# Reading a nanobody interface on an MGMT family protein

An arginine stands out from a loop on this target, an MGMT family protein from Desulfuromonadales. The site runs from that loop onto a helical surface that mixes aliphatic and acidic side chains, and the binder is a 117-residue nanobody. Nothing here was measured: the structures and the effects on binding all come from computational prediction.

Target: MAEKKTGLLFQCIYTLVKQIPPGYVCSYGCLAQKVGCTARTVGFALSALPARNDVPWQRIVNSRGMISPRADGGRHQLQRDLLEIEGVCFDGTNRIDLIAHGWNFP

Starting nanobody: QVQLVESGGGLVQAGGSLRLSCAASGITVSKNSMAWYRQDPGKQRALVARIFPGGRITYDDSVKGRFTISRDNAKNTVHLQMNSLKPEDTAVYYCNAIESRYRTQYWGQGTQVTVSS

Backbone model:
Amino acid sequence: MAEKKTGLLFQCIYTLVKQIPPGYVCSYGCLAQKVGCTARTVGFALSALPARNDVPWQRIVNSRGMISPRADGGRHQLQRDLLEIEGVCFDGTNRIDLIAHGWNFP
Amino acid sequence: QVQLVESGGGLVQAGGSLRLSCAASGITVSKNSMAWYRQDPGKQRALVARIFPGGRITYDDSVKGRFTISRDNAKNTVHLQMNSLKPEDTAVYYCNAIESRYRTQYWGQGTQVTVSS
């Protein structure tokens, strides 16, 4: 029961993340609210992705528009690079303008 | 299988030049983000220069005007021309490729650049 619900929950998270277009981001909290789970659960789901995957996990950032401090060092740098490839800009304090780049789910 | 093989490092006096090369296989340099990073032991790798699939280029401020990234699509190779070298440029230089579709990256083994006074 718990494993089946966790698998379904993670798939729900991944489906919503796939809806975020290139050049846009969403916070862990906003995604969690849309799914009906916690921001921590969103973080766990994204951490569970295999190294090579088709889920745009790089588009999930914290509520300050920053890459999460809890991302591992290699994934932190990769996340920044993937976002910059998509045209997302970081300011001088390493923050993304969530007004300019924030995604609003329909 | 993606491979990145760096070459062209070595020992050079301050003010000198070096040209690094990164030969890529299993990934097309014109269709992916290619970059050079550098690293001192025990420190994080730092971006030096990146070339994007569309040809846009970014440089770290410390190398602007001295370093030039380029690619040779026919040879599937990326280069870093390093001019006016300073002792502060001493590092291991790594070639990096990002395959954006699969959110993954690849690294070469690195090439040592040593700039003496």
């Amino acid at each position: 029961m718990a494993e089946k619900k966790t698998g379904l929950l993670f798939q729900c998270i991944y489906t919503l993340v796939k809806q975020i277009p290139p050049g846009y981001v969403c916070s862990y909290g906003c995604l969690a609210q849309k799914v009906g789970c916690t921001a921590r659960t969103v973080g766990f789901a994204l951490s569970a992705l295999p190294a090579r995957n088709d889920v745009p996990w790089q588009r999930i950032v914290n509520s300050r528009g920053m890459i999460s401090p809890r991302a591992d060092g290699g994934r932190h740098q990769l996340q920044r690079d993937l976002l910059e490839i998509e045209g997302v800009c970081f300011d001088g304090t390493n923050r993304i303008d969530l007004i300019a780049h924030g995604w609003n789910f329909p | 299988q993606v491979q990145l093989v760096e070459s062209g490092g070595g020992l050079v006096q301050a003010g000198g030049s070096l040209r690094l090369s990164c030969a890529a296989s299993g990934i097309t340099v014109s269709k992916n983000s290619m970059a050079w990073y550098r690293q001192d032991p025990g420190k994080q790798r730092a971006l030096v220069a990146r070339i994007f699939p569309g040809g846009r280029i970014t440089y770290d401020d410390s190398v602007k005007g001295r370093f030039t990234i380029s690619r040779d699509n026919a040879k599937n190779t990326v280069h870093l021309q390093m001019n006016s070298l300073k002792p502060e440029d001493t590092a291991v230089y790594y070639c990096n490729a990002i395959e954006s579709r699969y959110r993954t990256q690849y690294w070469g083994q690195g090439t040592q650049v040593t700039v003496s006074s």

Numbering is sequential along each chain, with no antibody scheme. At the start, the binder's CDR3 reaches both the target's R52 loop and its helical L78, D81, L82 and I85. The binder's framework Y37 hydrogen-bonds to target Q77 and D81. Each variant is built on, and compared with, the best design so far, called the working design.

## F52→K, Y102→D and R103→L

Together, F52→K in CDR2 and Y102→D and R103→L in CDR3 are predicted to be strongly deleterious. Originally, binder F52 rests on target I85, Y102 lies against target R52, and R103 covers target V55, P56, W57 and L82. The variant has no reliable docked structure, so the damage cannot be traced to any one substitution.

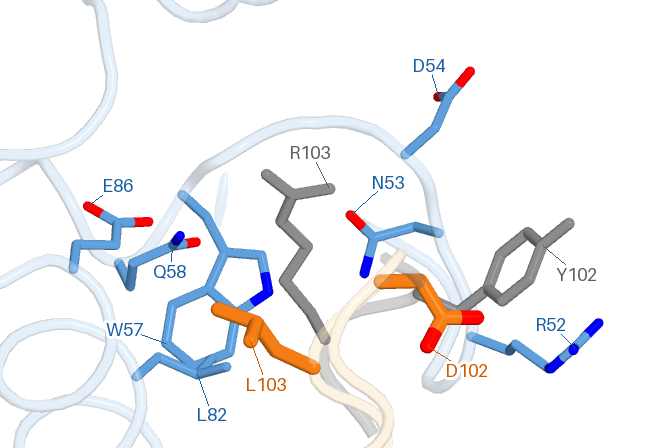
R103→L and Y102→D, overlaid on the earlier design's pose near target R52, N53 and W57, with old side chains gray, new ones orange and target residues blue. These views use one predicted model apiece and draw its polar contacts as dashes; only those that persist from model to model count as bonds in the text.

## R103→H

On its own, R103→H is predicted to improve binding. The arginine hydrogen-bonds to target Q58 but brings its positive charge close to target R59. Histidine keeps the Q58 bond, fits along the target from N53 to Q58, and adds a backbone hydrogen bond to W57. Binder T104 also gains a bond to the target's A51 backbone.

A shorter, mostly uncharged side chain probably avoids repulsion while keeping polar contacts. This variant becomes the working design.

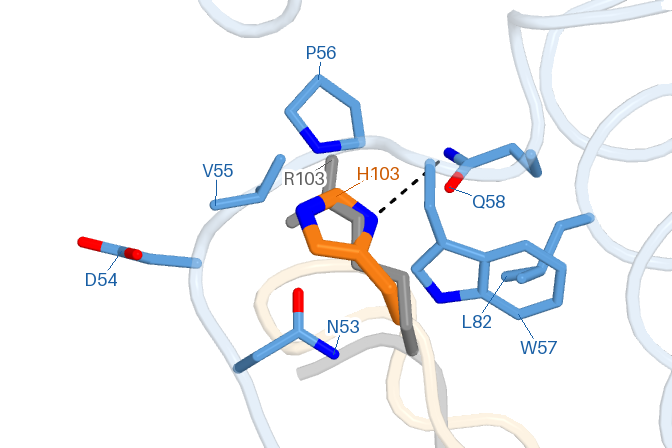
R103→H beside the target stretch from N53 to Q58, and L82.

## I98→P

The CDR3 substitution I98→P is predicted to impair binding severely. Isoleucine nestles among target L78, D81, L82 and I85, whereas proline yields no credible pose. Its ring constrains the backbone and reaches less far, and either could matter. I98 stays.

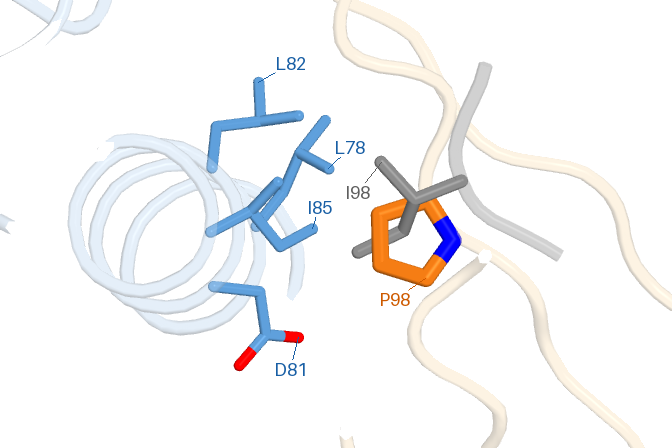
I98→P facing target L78, D81, L82 and I85.

## Y102→Q, T104→V and Y106→D

This CDR3 trio is predicted to be highly deleterious. Q102 keeps the tyrosine's contact with target R52 and its backbone pairing with N53. V104 still touches R52 but loses the bond to A51, having no hydroxyl, and D106 gives up a marginal R52 contact.

Elsewhere, binder Y37 loses its bond to target Q77, and H103 trades its W57 backbone bond for one to N53. The losses are scattered, with no single culprit.

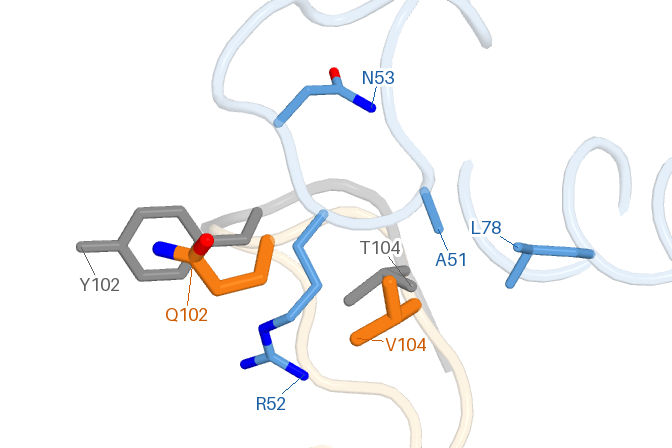
Y102→Q and T104→V near target A51, R52 and N53.

## T104→Y

T104→Y is predicted to be neutral. Threonine's hydrogen bond to the target's A51 backbone gives way to ring packing against A51 and R52. Next door, binder H103 swaps a backbone bond with target W57 for one with V55. It looks like an even exchange, and the working design keeps threonine.

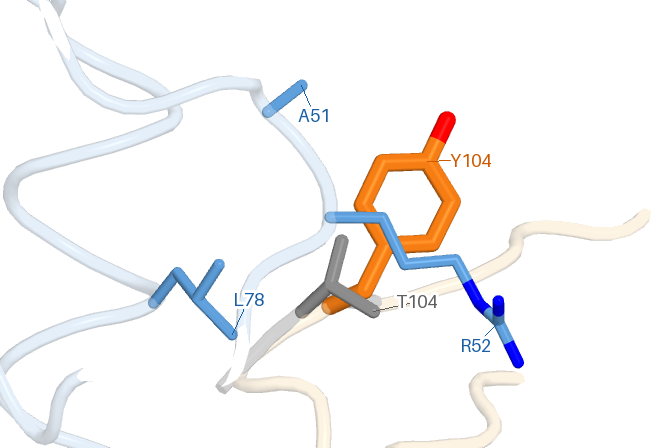
T104→Y next to target A51 and R52.

## H103→T

Little change in binding is predicted for H103→T. Threonine covers less of the target than histidine does, but it hydrogen-bonds to N53 and W57 and still leans on W57. Binder T104 loses its A51 bond. Since both residues do about equally well, compact polar character may matter more here than a ring. H103 is retained.

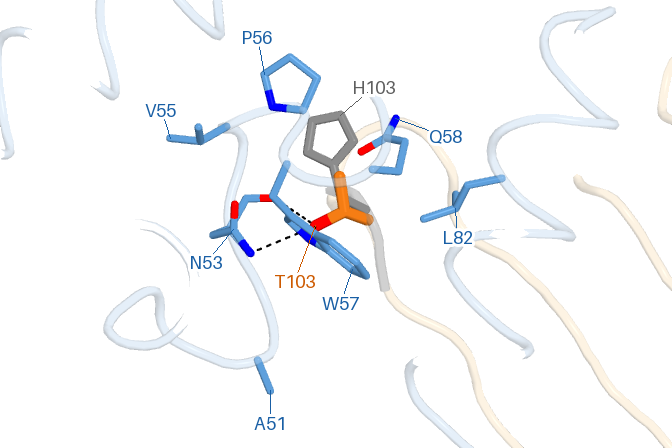
H103→T among target N53, V55, P56, W57 and Q58.

## I98→M

I98→M is predicted to impair binding badly. The isoleucine's contacts with target L78, D81, L82 and I85 give way to a complex that cannot be modelled with confidence. Methionine is also hydrophobic, but longer, unbranched and more flexible. Taken with proline, this suggests that the position depends on isoleucine's shape.

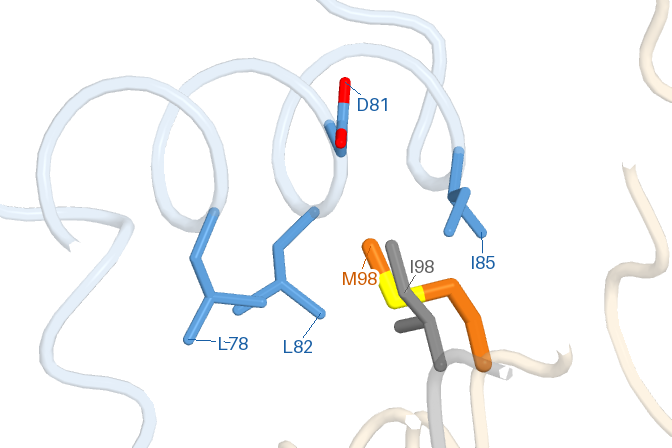
I98→M beside the target's helical L78, D81, L82 and I85.

## F52→Q, T58→K and T104→Y

Combining F52→Q and T58→K in CDR2 with T104→Y is predicted to be beneficial. Binder Q52 stays against target I85, as phenylalanine did. Binder T58 had no lasting contact, while the longer, positive K58 forms a salt bridge with target E84. Y104 again packs against target A51 and R52. Binder R50 gains contact with I85, and I98 loses L82.

T104→Y was neutral alone, so the new salt bridge is a plausible source of the gain, though no variant isolates it. All three substitutions enter the working design.

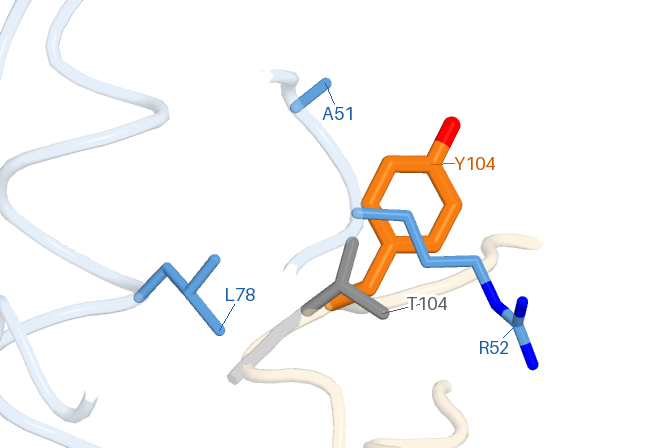
T104→Y, as modelled in this combination, near target A51, R52 and L78.

## Y102→G

A large impairment of binding is predicted for Y102→G. Tyrosine lies against target R52 while its backbone pairs with N53, and with glycine no dependable pose emerges. Glycine could make that backbone bond in principle, so the likely costs are lost side-chain packing and a floppier CDR3.

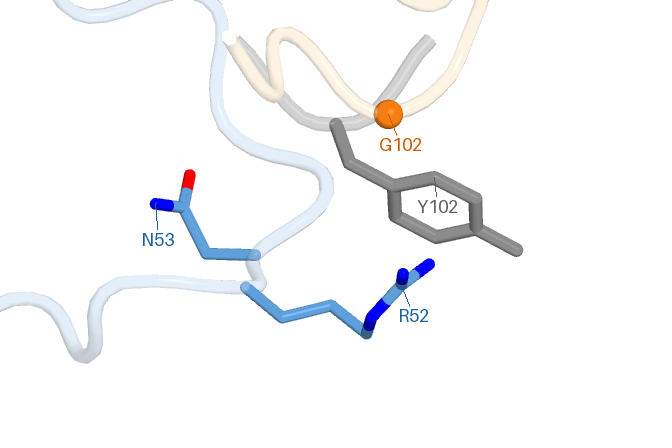
Y102→G opposite target R52 and N53.

## R50→S

In CDR2, R50→S is predicted to be strongly deleterious. The arginine forms a salt bridge with target D81 and packs against D81 and I85. Serine is short and uncharged, and holds neither. Binder Y37 and Q105 also lose their hydrogen bonds to target Q77, which suggests that R50 steadies the neighboring interface too.

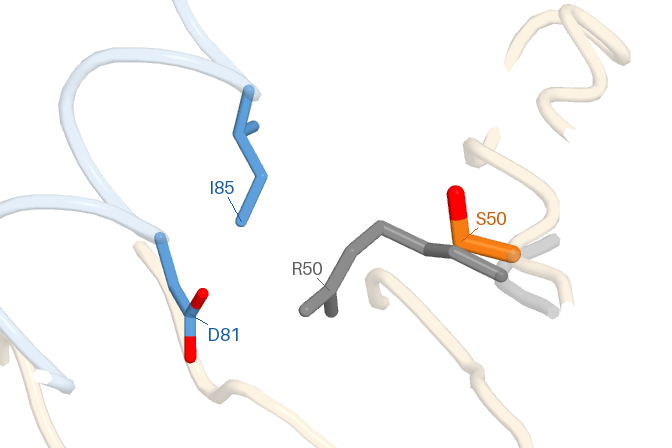
R50→S across from target D81 and I85.

## E99→D, R101→K and Y104→E

These three CDR3 substitutions are predicted to impair binding sharply. E99 has a salt bridge to target R52, which the shorter D99 hardly reaches. K101, like the arginine, only brushes target N53 and D54. E104 makes its own salt bridge with R52 but loses the tyrosine's A51 contact.

A salt bridge from a new position evidently does not rescue this variant, although the individual effects cannot be separated.

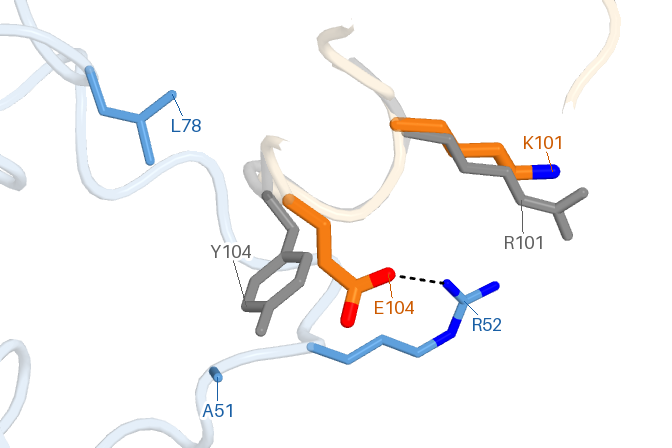
Y104→E and R101→K, with target A51, R52 and L78.

## R101→L

R101→L is predicted to leave binding essentially unchanged. Both side chains merely graze target N53 and D54, which probably explains why charge can be exchanged for hydrophobicity at this peripheral position. The working design keeps R101.

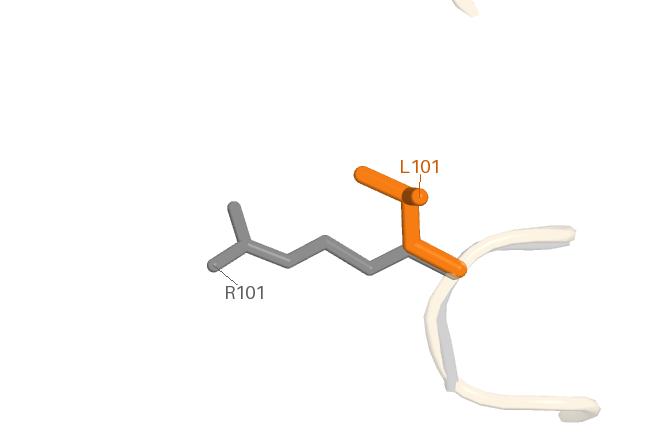
R101→L, with no target residue near enough to be drawn.

## E99→F

The prediction for E99→F is strongly deleterious. Glutamate's salt bridge with target R52 disappears, and the phenyl ring makes only glancing contact there. Aromatic rings can stack on arginine, but this one does not. As with the aspartate variant, the result is consistent with a need for both negative charge and reach.

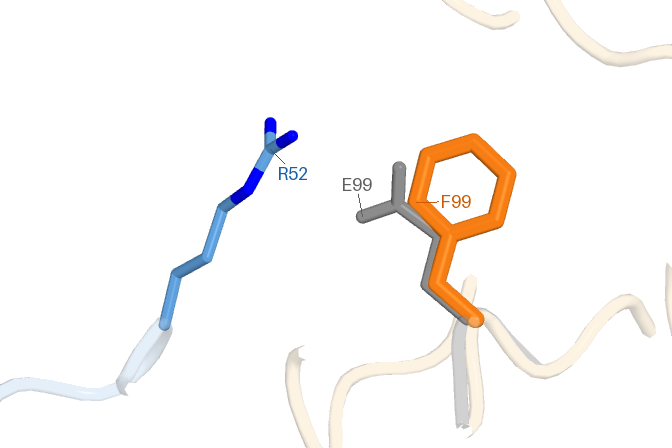
E99→F near target R52.

## I98→R, R101→T and Y104→L

Making I98→R, R101→T and Y104→L together in CDR3 is predicted to be very deleterious. Beforehand, I98 sits on target L78, D81 and I85, R101 is peripheral, and Y104 covers target A51 and R52. Afterward, the nanobody has no trustworthy placement. Given the earlier results at position 98, the long, charged arginine is the natural suspect, but that is an inference.

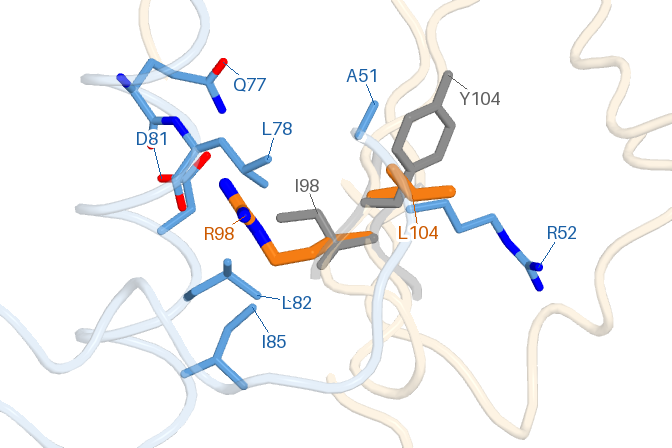
I98→R and Y104→L, overlaid on the earlier design's pose near target A51, R52, L78, D81 and I85.

## S100→V

S100→V in CDR3 is predicted to improve binding. Serine only skims target L82 and I85, whereas valine packs against I85, and binder H103 picks up contact with L82. A small, branched hydrophobe probably suits this aliphatic surface better than a hydroxyl does. V100 joins the working design.

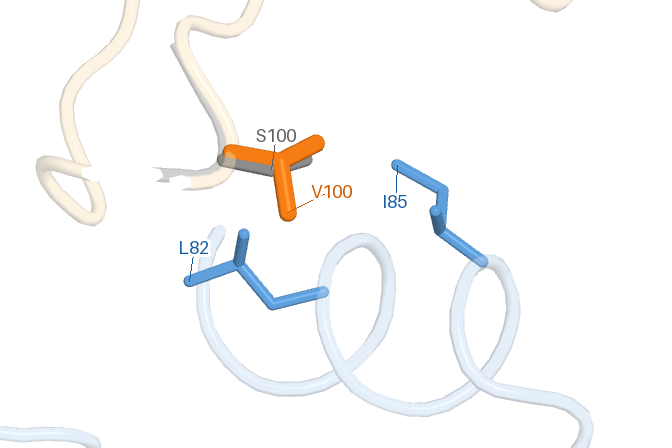
S100→V beside target L82 and I85.

## R50→Y, I98→M and Q105→E

This combination of CDR2 and CDR3 substitutions is predicted to impair binding heavily. In the working design, R50 pairs with target D81, I98 touches L78 and D81, and Q105 bonds to Q77 while resting on L78. The variant gives no convincing complex.

I98→M was already damaging alone, tyrosine cannot preserve R50's salt bridge, and E105 adds negative charge near an acidic helix. Their separate shares are unknown.

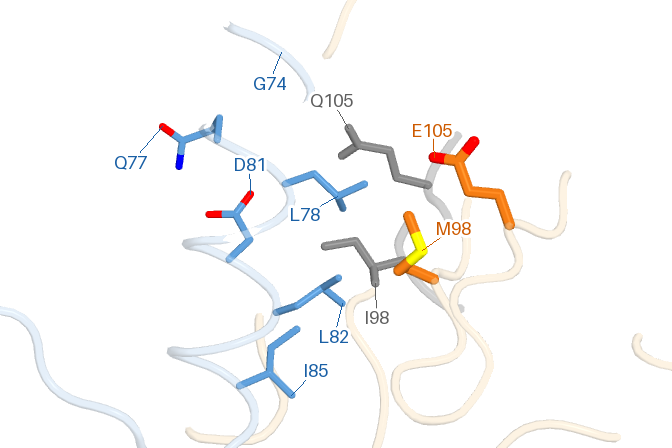
I98→M and Q105→E along the target helix bearing Q77, L78, D81 and I85.

## What this target wants from a binder

The best design overall carries F52→Q, T58→K, S100→V, R103→H and T104→Y. It is predicted to be far better than the start, with a confidently modelled interface.

Final nanobody: QVQLVESGGGLVQAGGSLRLSCAASGITVSKNSMAWYRQDPGKQRALVARIQPGGRIKYDDSVKGRFTISRDNAKNTVHLQMNSLKPEDTAVYYCNAIEVRYHYQYWGQGTQVTVSS

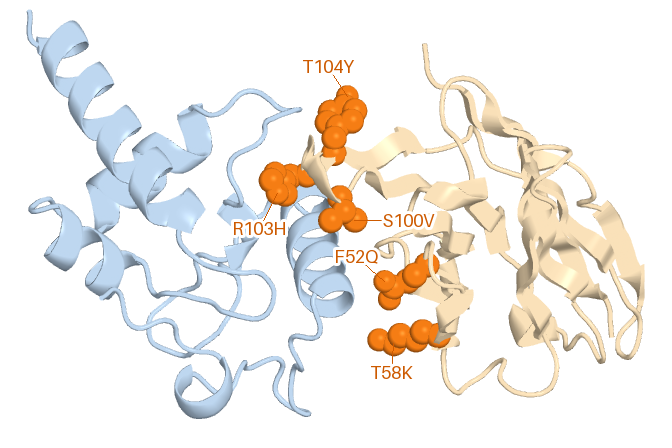
The final complex, with the target pale blue, the binder pale orange and the side chains that differ from the start as orange spheres.

Against the target's helix, the predictions favor isoleucine at binder position 98 on L78, a small hydrophobe such as V100 on I85, and R50 paired with D81. Binder K58 opposite E84 is also favored, though only as part of a combination. Binder Y37 and Q105 supply hydrogen bonds to target Q77.

Against the target's loop, they favor E99 and Y102 engaging R52, with a compact polar residue, histidine or threonine, at binder position 103 beside W57. Position 104 accepts threonine or tyrosine, and 101 tolerates leucine.

The predictions argue against reshaping I98, even to another hydrophobe, against removing the charge of R50 or E99, and against stripping the side chain from Y102. They also disfavor arginine at 103, where it approaches the target's R59.